# A nanobody against a bacterial DUF2249 domain

Our target is a bacterial DUF2249 domain-containing protein, and the sequence we use may be only one domain of it. The site is mostly helical, with a strip of glutamates running beside a hydrophobic patch.

Here is the target: MEIQLDVSMLEPCEPLEQVLEAIGKLASGDYLRVFHRREPHLLYPMLEKCGFSWQCLDDSSGGYEIYIWKSGDVTAARDVAAATP

And here is the starting nanobody: QVQLQESGGGLVQPGGSLRLSCAASGTTLSDHNVGWYRQAPGKERELVASIFFSIFTFYAESVEGRFTISRDNVKNTLYLQMNSLKPEDTAMYYCRDANTKSWGQGTQVTVSS

The predicted pose of the binder on its target:
């Protein structure tokens, strides 16, 4: 299941925290779709440390969408591949 | 009410060390995502170090190898050990508990020759 999280309007510091909270609750077979106004470069090494995979896509309006799922979750990975170009 | 009280800031020469403390009341930090942020004049507040998902640590590139974050669950206190301090580390340092969305009031660190 796609879990949507829009952090594009949050204050600095809060987007990272909201993403960490959300991935901590992420169930097998689900993936997170994050809407962010800037590419969250600090997030990626944190995701690697705690066993999450991601794919970041530019949107045409200057924002970013980051898809995040548990590494090794075949169902989530397949569903992300189907939801992305 | 959740309160975070920072202490341990001060004036120090380059190359010196400080240990910041953040004592929490009204909550327990032991399983929370917590961290230290800093804000220099005219700059945005930036993440310095964090502990997340109980055991993982993160450090900003500018402080890695010099700063160490730790947590004492018995004392309900978050620490930042700062070694090899540089003038660029001068800032107000803030304790953050992400789970309760709480900030401390900050402690000033000034590194000058």
């Amino acid at each position: 299941m796609e879990i949507q999280l829009d952090v594009s309007m949050l204050e600095p510091c809060e987007p990272l925290e909201q993403v960490l909270e959300a991935i901590g609750k992420l169930a097998s077979g689900d993936y997170l779709r994050v809407f962010h106004r800037r590419e969250p470069h600090l997030l990626y090494p944190m995701l690697e440390k705690c066993g999450f995979s991601w794919q970041c896509l530019d949107d045409s309006s200057g924002g970013y969408e980051i898809y995040i799922w548990k590494s090794g979750d075949v169902t989530a990975a397949r569903d992300v591949a189907a939801a992305t170009p | 009410q959740v309160q975070l009280q920072e202490s341990g800031g001060g004036l120090v020469q380059p190359g010196g060390s400080l240990r910041l403390s953040c004592a929490a009341s009204g909550t327990t930090l032991s399983d929370h995502n917590v961290g230290w942020y800093r804000q220099a004049p005219g700059k945005e507040r930036e993440l310095v170090a964090s502990i997340f998902f109980s055991i993982f640590t993160f450090y900003a590139e500018s402080v890695e190898g010099r700063f160490t974050i730790s947590r004492d669950n018995v004392k309900n206190t978050l620490y930042l050990q700062m070694n090899s301090l540089k003038p660029e580390d001068t800032a107000m340092y803030y304790c953050r508990d992400a789970n309760t969305k709480s900030w401390g009031q900050g402690t000033q660190v000034t590194v000058s020759s």

Residues are numbered sequentially along each chain, not by an antibody scheme. Every structure and every effect on binding that I describe is computed, not measured.

At the start, the nanobody's CDR2 covers the hydrophobic patch. Its F52, F53, F56 and F58 spread over the target's L20, I23, G24, L42, M46, K49 and C50, and the backbone of its T57 hydrogen-bonds to K49. Nearby, the target's E17 takes a salt bridge from the binder's R96 and a hydrogen bond from framework Y37, which also rests on the target's C13. Each round changes the best design so far and is compared with it.

## Around the rim of the binding surface

We begin in CDR3 with A98Y, which is predicted to be very harmful. The small alanine sits against the target's E17. With tyrosine there, the model finds no convincing way to dock the nanobody, so we have no new contacts to explain the result. We keep the starting design.

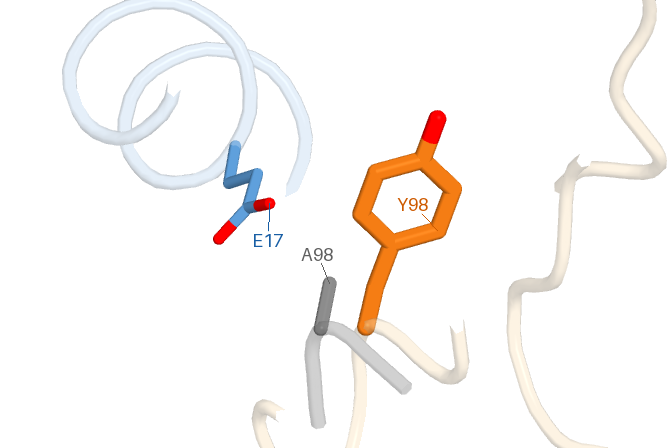
A98Y beside the target's E17, with the old side chain in gray, the new one in orange and the target in blue, as in all the close-ups. Throughout, dashed lines are the polar contacts of just the one model drawn; the description keeps to bonds found in a majority of the models.

Round two tries F58G in CDR2, and it comes out behind in the prediction. The phenylalanine lies on the target's L42 and M46, whereas glycine only grazes M46 and K49. The binder's framework picks up contacts, E44 with the target's P12, L47 with L42 and W103 with C13, but these apparently cannot make up for the missing ring. F58 stays.

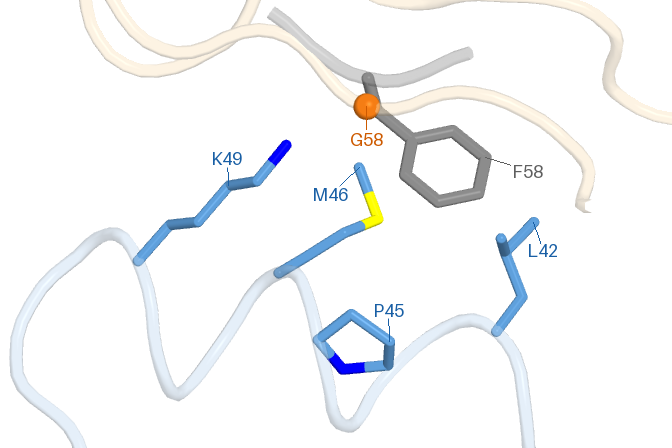
F58G with the target's L42, P45, M46 and K49.

Next is D31T in CDR1, predicted to be neutral. Neither aspartate nor threonine makes lasting contact with the target, which probably explains why losing the charge matters so little. The substitution is not carried forward.

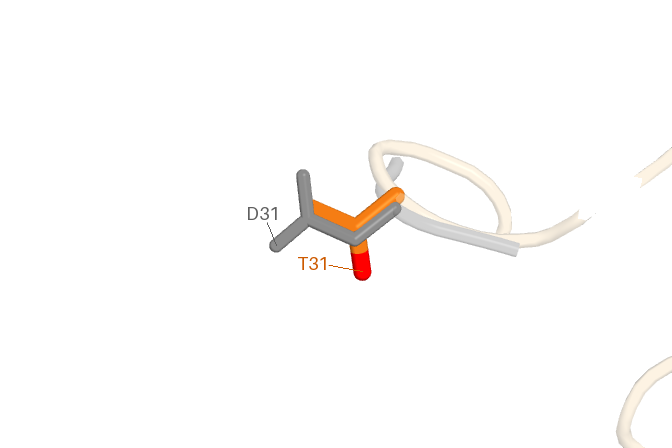
D31T, with no target residue near enough to be drawn.

Round four combines A98Y with N99R, and the pair is predicted to be beneficial. Where alanine reaches only the target's E17, tyrosine now extends across E17, L20 and E21. Arginine replaces an asparagine that had no steady partner and forms a salt bridge with E21. The binder's N33 also gains a hydrogen bond to E21, although its F58 slips off the target's L42.

Remember how A98Y fares alone. The arginine may hold the loop where the ring can fit, but N99R is never tried by itself, so we cannot divide the credit. Both substitutions enter the best design so far.

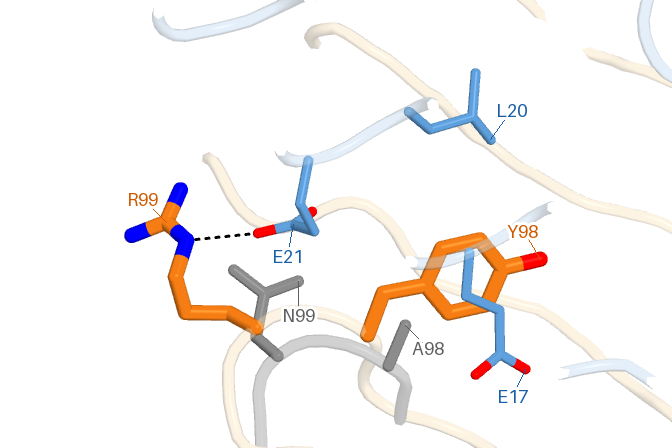
A98Y and N99R with the target's E17, L20 and E21.

## CDR2 and the target's second contact helix

In round five, F56L falls far behind in the prediction. Leucine touches the same target residues as the phenylalanine, K49 and C50, while the binder's F53 loses the target's L20. A change in side-chain shape may disturb the loop, but the contacts hardly account for so large a drop. We keep F56.

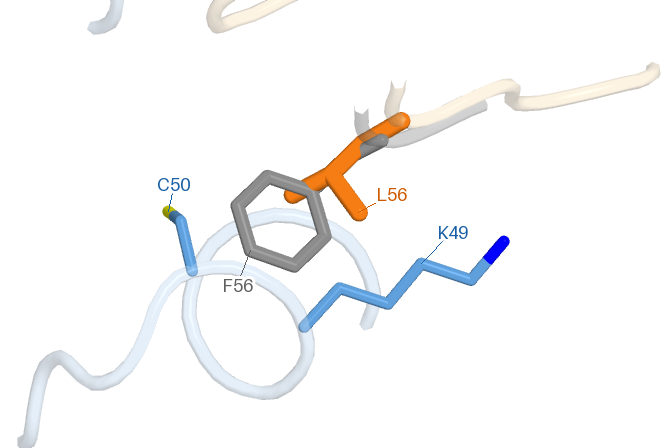
F56L with the target's K49 and C50.

Then comes S50T, which is predicted to be helpful. Serine only brushes the target's M46, while threonine sits firmly against it. The binder's F58 also regains the target's L42 and adds P45. Threonine keeps the hydroxyl and adds a methyl group, which plausibly fills a small gap beside the methionine. T50 is carried forward.

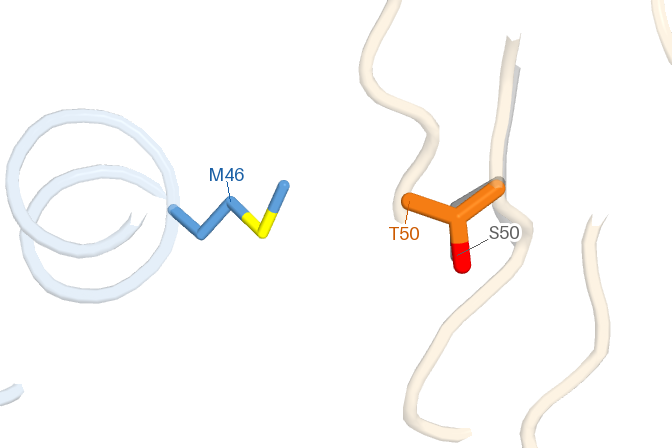
S50T with the target's M46.

Round seven, F58I, is predicted to be strongly deleterious. Phenylalanine spans the target's L42, P45 and M46, but isoleucine covers P45, M46 and K49 and leaves L42. The binder's F52 gains K49, while its T50 loses M46 and its F53 loses L20. Taken with the glycine result, this suggests that the position needs the reach of a flat ring, and that being hydrophobic is not enough. F58 remains.

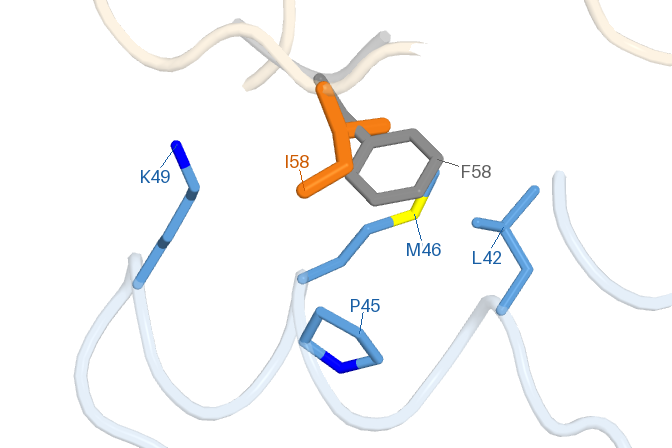
F58I with the target's L42, P45, M46 and K49.

## The aromatic side chains of CDR3 and CDR2

With Y98N in round eight, the design comes out behind in the prediction. Asparagine keeps the target's E17 but falls short of L20 and E21, both of which tyrosine covers. The binder's N33 loses its hydrogen bond to E21, and its T50 comes off M46. So with R99 present, the ring does seem to contribute, probably by lying across the leucine and the nonpolar stems of the glutamates. We hold on to Y98.

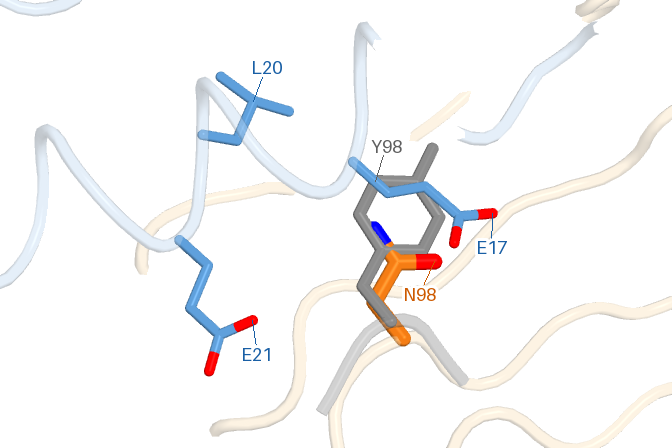
Y98N with the target's E17, L20 and E21.

Round nine returns to F56L, now with T50 in place, and this time it is predicted to be harmless. Again leucine keeps the target's K49 and C50, and again the binder's F53 loses L20. Here, though, the binder's F52 gains K49, and its F53 reaches the target's own F52. These contacts may compensate, and the contrast with round five warns us that an outcome can depend on the rest of the design. With no predicted gain, F56 stays.

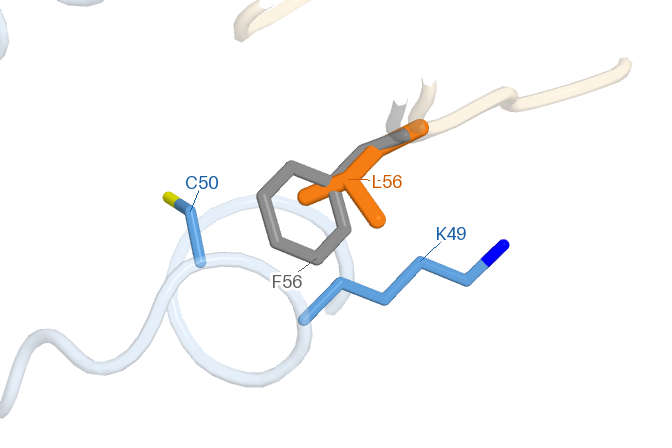
F56L with the target's K49 and C50.

In round ten, the binder's F52N is predicted to be severely harmful. This phenylalanine bridges the target's two contact helices, touching L20 on one and M46 and C50 on the other. Asparagine retains only L20, and the binder's T50 and F53 lose M46 and L20 respectively. A short polar amide is presumably a poor fit for the middle of a hydrophobic patch, and we discard it.

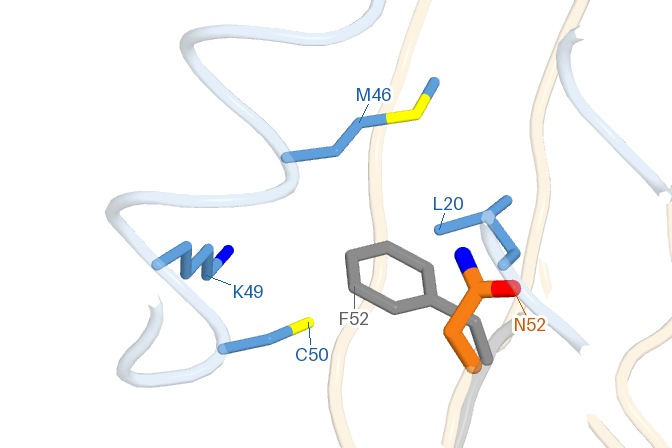
The binder's F52N with the target's L20, M46, K49 and C50.

At the same position, F52L comes out level in the prediction. Leucine preserves the contacts with the target's L20, M46 and C50, even though the binder's T50 loses M46 and both F53 and Y98 lose L20. Because the T50 and F53 losses also occur with asparagine, the likelier difference is whether residue 52 itself bridges the patch. Hydrophobic bulk seems to matter here more than aromaticity. The best design so far keeps its phenylalanine.

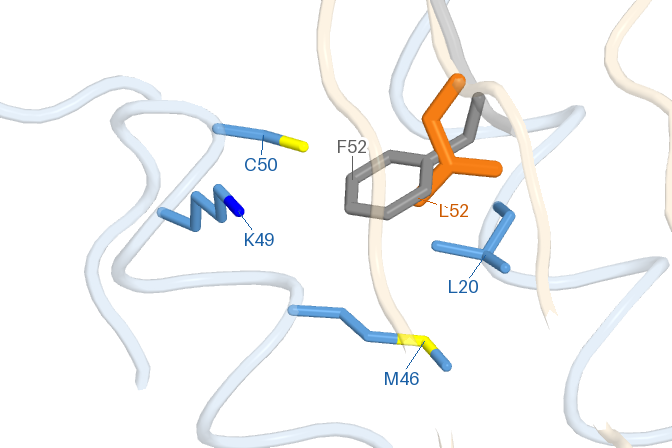
The binder's F52L with the target's L20, M46, K49 and C50.

## CDR1 and CDR3 along the glutamate strip

Round twelve makes N33Y in CDR1, and the design lands well behind in the prediction, by a large margin. Asparagine hydrogen-bonds to the target's E21. Tyrosine gives that up and settles on E17 and L20, the very residues that the binder's Y98 now loses, so the two rings appear to compete for one surface. The binder's T50 also leaves M46, and new contacts from its F52 to K49 and its W103 to C13 do not rescue the design. N33 is retained.

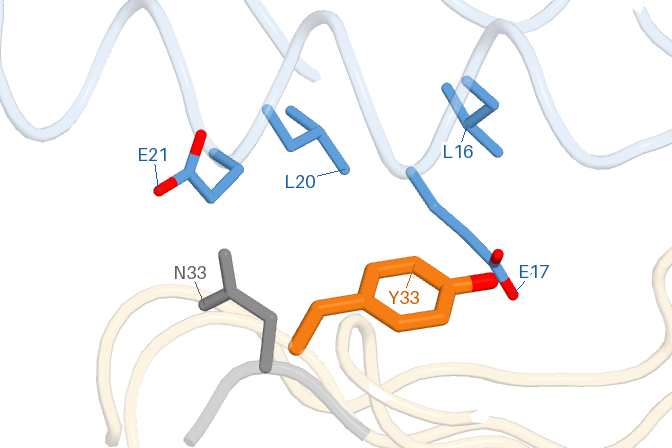
N33Y with the target's L16, E17, L20 and E21.

R96P, at the base of CDR3, is predicted to be highly deleterious. In the best design so far, arginine lies along the target's E17 and forms salt bridges with both E14 and E17. Proline makes no lasting contact, and the binder's N33, T50 and Y98 lose E21, M46 and L20 respectively. Removing the positive charge is a likely cause, and proline may also distort the backbone. We keep R96.

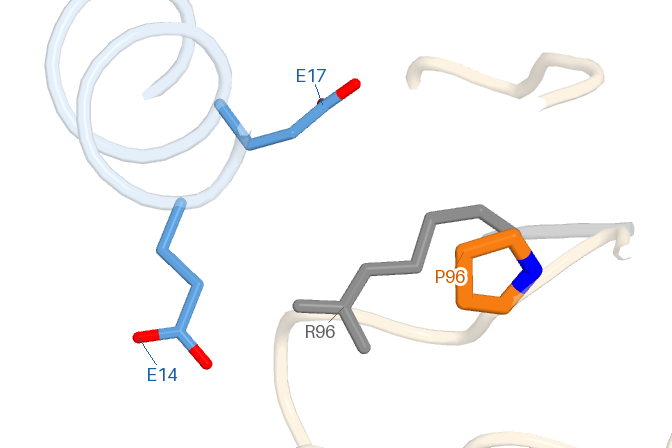
R96P with the target's E14 and E17.

Round fourteen, R99G, comes out behind in the prediction. The salt bridge to the target's E21 gives way to a glancing touch, and the binder's Y98 loses E21 as well. That fits the idea that this arginine helps seat the neighboring ring, although glycine could also simply loosen the loop. R99 stays.

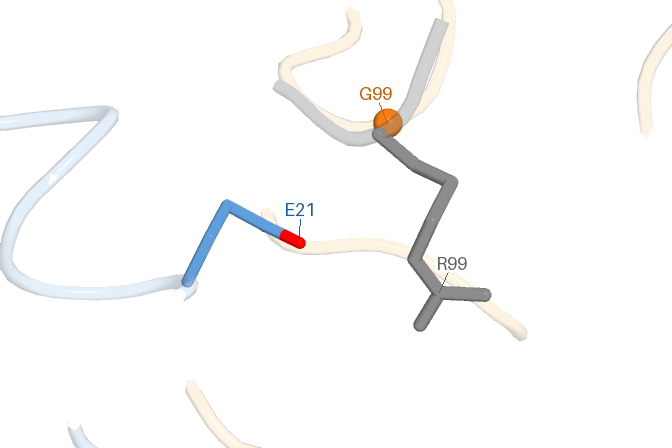
R99G with the target's E21.

For R96Y, the predicted effect is again very harmful. Tyrosine cannot reproduce arginine's salt bridges to the target's E14 and E17, and no reliable docked structure emerges for us to inspect. Proline and tyrosine differ greatly in shape but both lack a charge, which points to charge as what this position needs. The arginine remains.

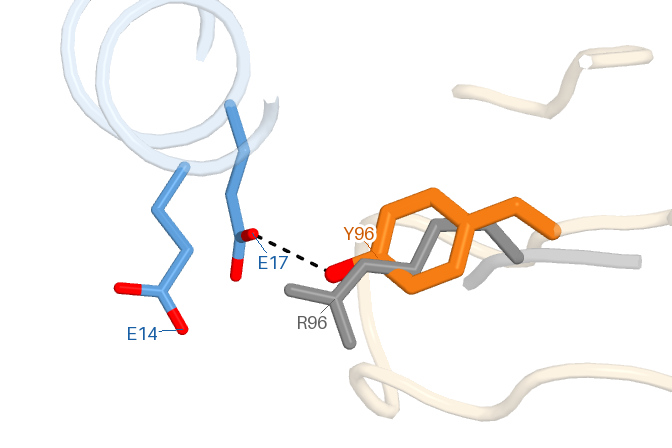
R96Y with the target's E14 and E17.

In round sixteen, K101P in CDR3 comes out ahead in the prediction. Lysine only skims the target's Q18 and proline only skims E17, so direct contact explains little. Elsewhere, the binder's Y37 gains packing against E17, its E44 against P12 and its F52 against K49, while R96 keeps its salt bridge to E17 but no longer packs against it. Proline may stiffen the loop in a useful shape, though that is an inference. We carry it forward.

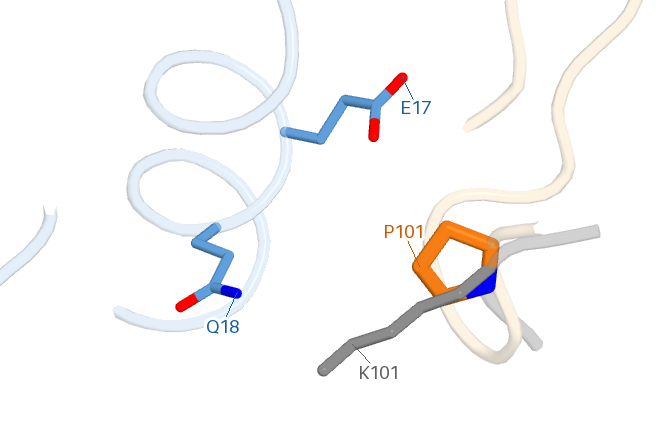
K101P with the target's E17 and Q18.

## What this target asks of a binder

The best design overall carries S50T, A98Y, N99R and K101P. It comes out far ahead of the start in the prediction, with a confidently modelled interface.

Its sequence is: QVQLQESGGGLVQPGGSLRLSCAASGTTLSDHNVGWYRQAPGKERELVATIFFSIFTFYAESVEGRFTISRDNVKNTLYLQMNSLKPEDTAMYYCRDYRTPSWGQGTQVTVSS

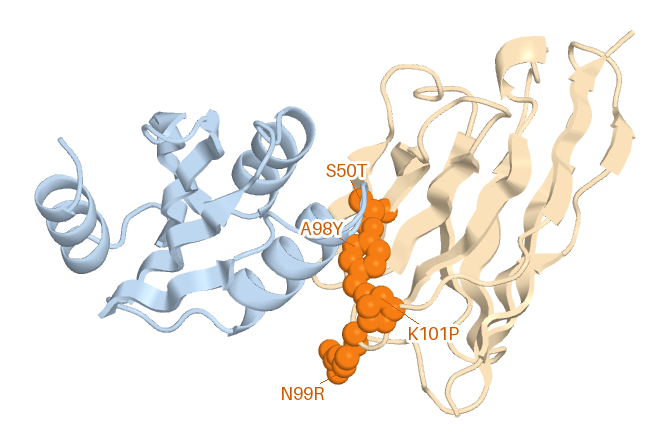
The whole final complex, with the target in pale blue, the binder in pale orange and the side chains that differ from the start as orange spheres.

Over the target's hydrophobic patch, the predictions favor broad nonpolar cover from CDR2. Binder position 52 needs a large hydrophobe, phenylalanine or leucine, across the target's L20, M46 and C50. Position 58 prefers phenylalanine over L42, P45 and M46, and position 50 prefers threonine to serine beside M46. Phenylalanine is the safer choice at 56, where leucine is tolerated only in the design with T50. The binder's F53 and T57 also engage this patch, but are never varied.

Along the glutamates, the predictions favor arginine at binder position 96 facing the target's E17, a small hydrogen-bonding asparagine at 33 facing E21, and tyrosine at 98 together with arginine at 99. The salt bridge from R99 to E21 is not among the final model's steady contacts, so its exact role is less certain. Proline is favored at 101, just off the interface. The binder's framework completes the surface, with Y37 and R45 on the target's C13, E44 paired with R38, and W103 hydrogen-bonded to E14.

The predictions advise against removing the charge at binder position 96, putting a small polar residue at 52, trimming the ring at 58, crowding a second ring in at 33, or introducing Y98 without its arginine neighbor.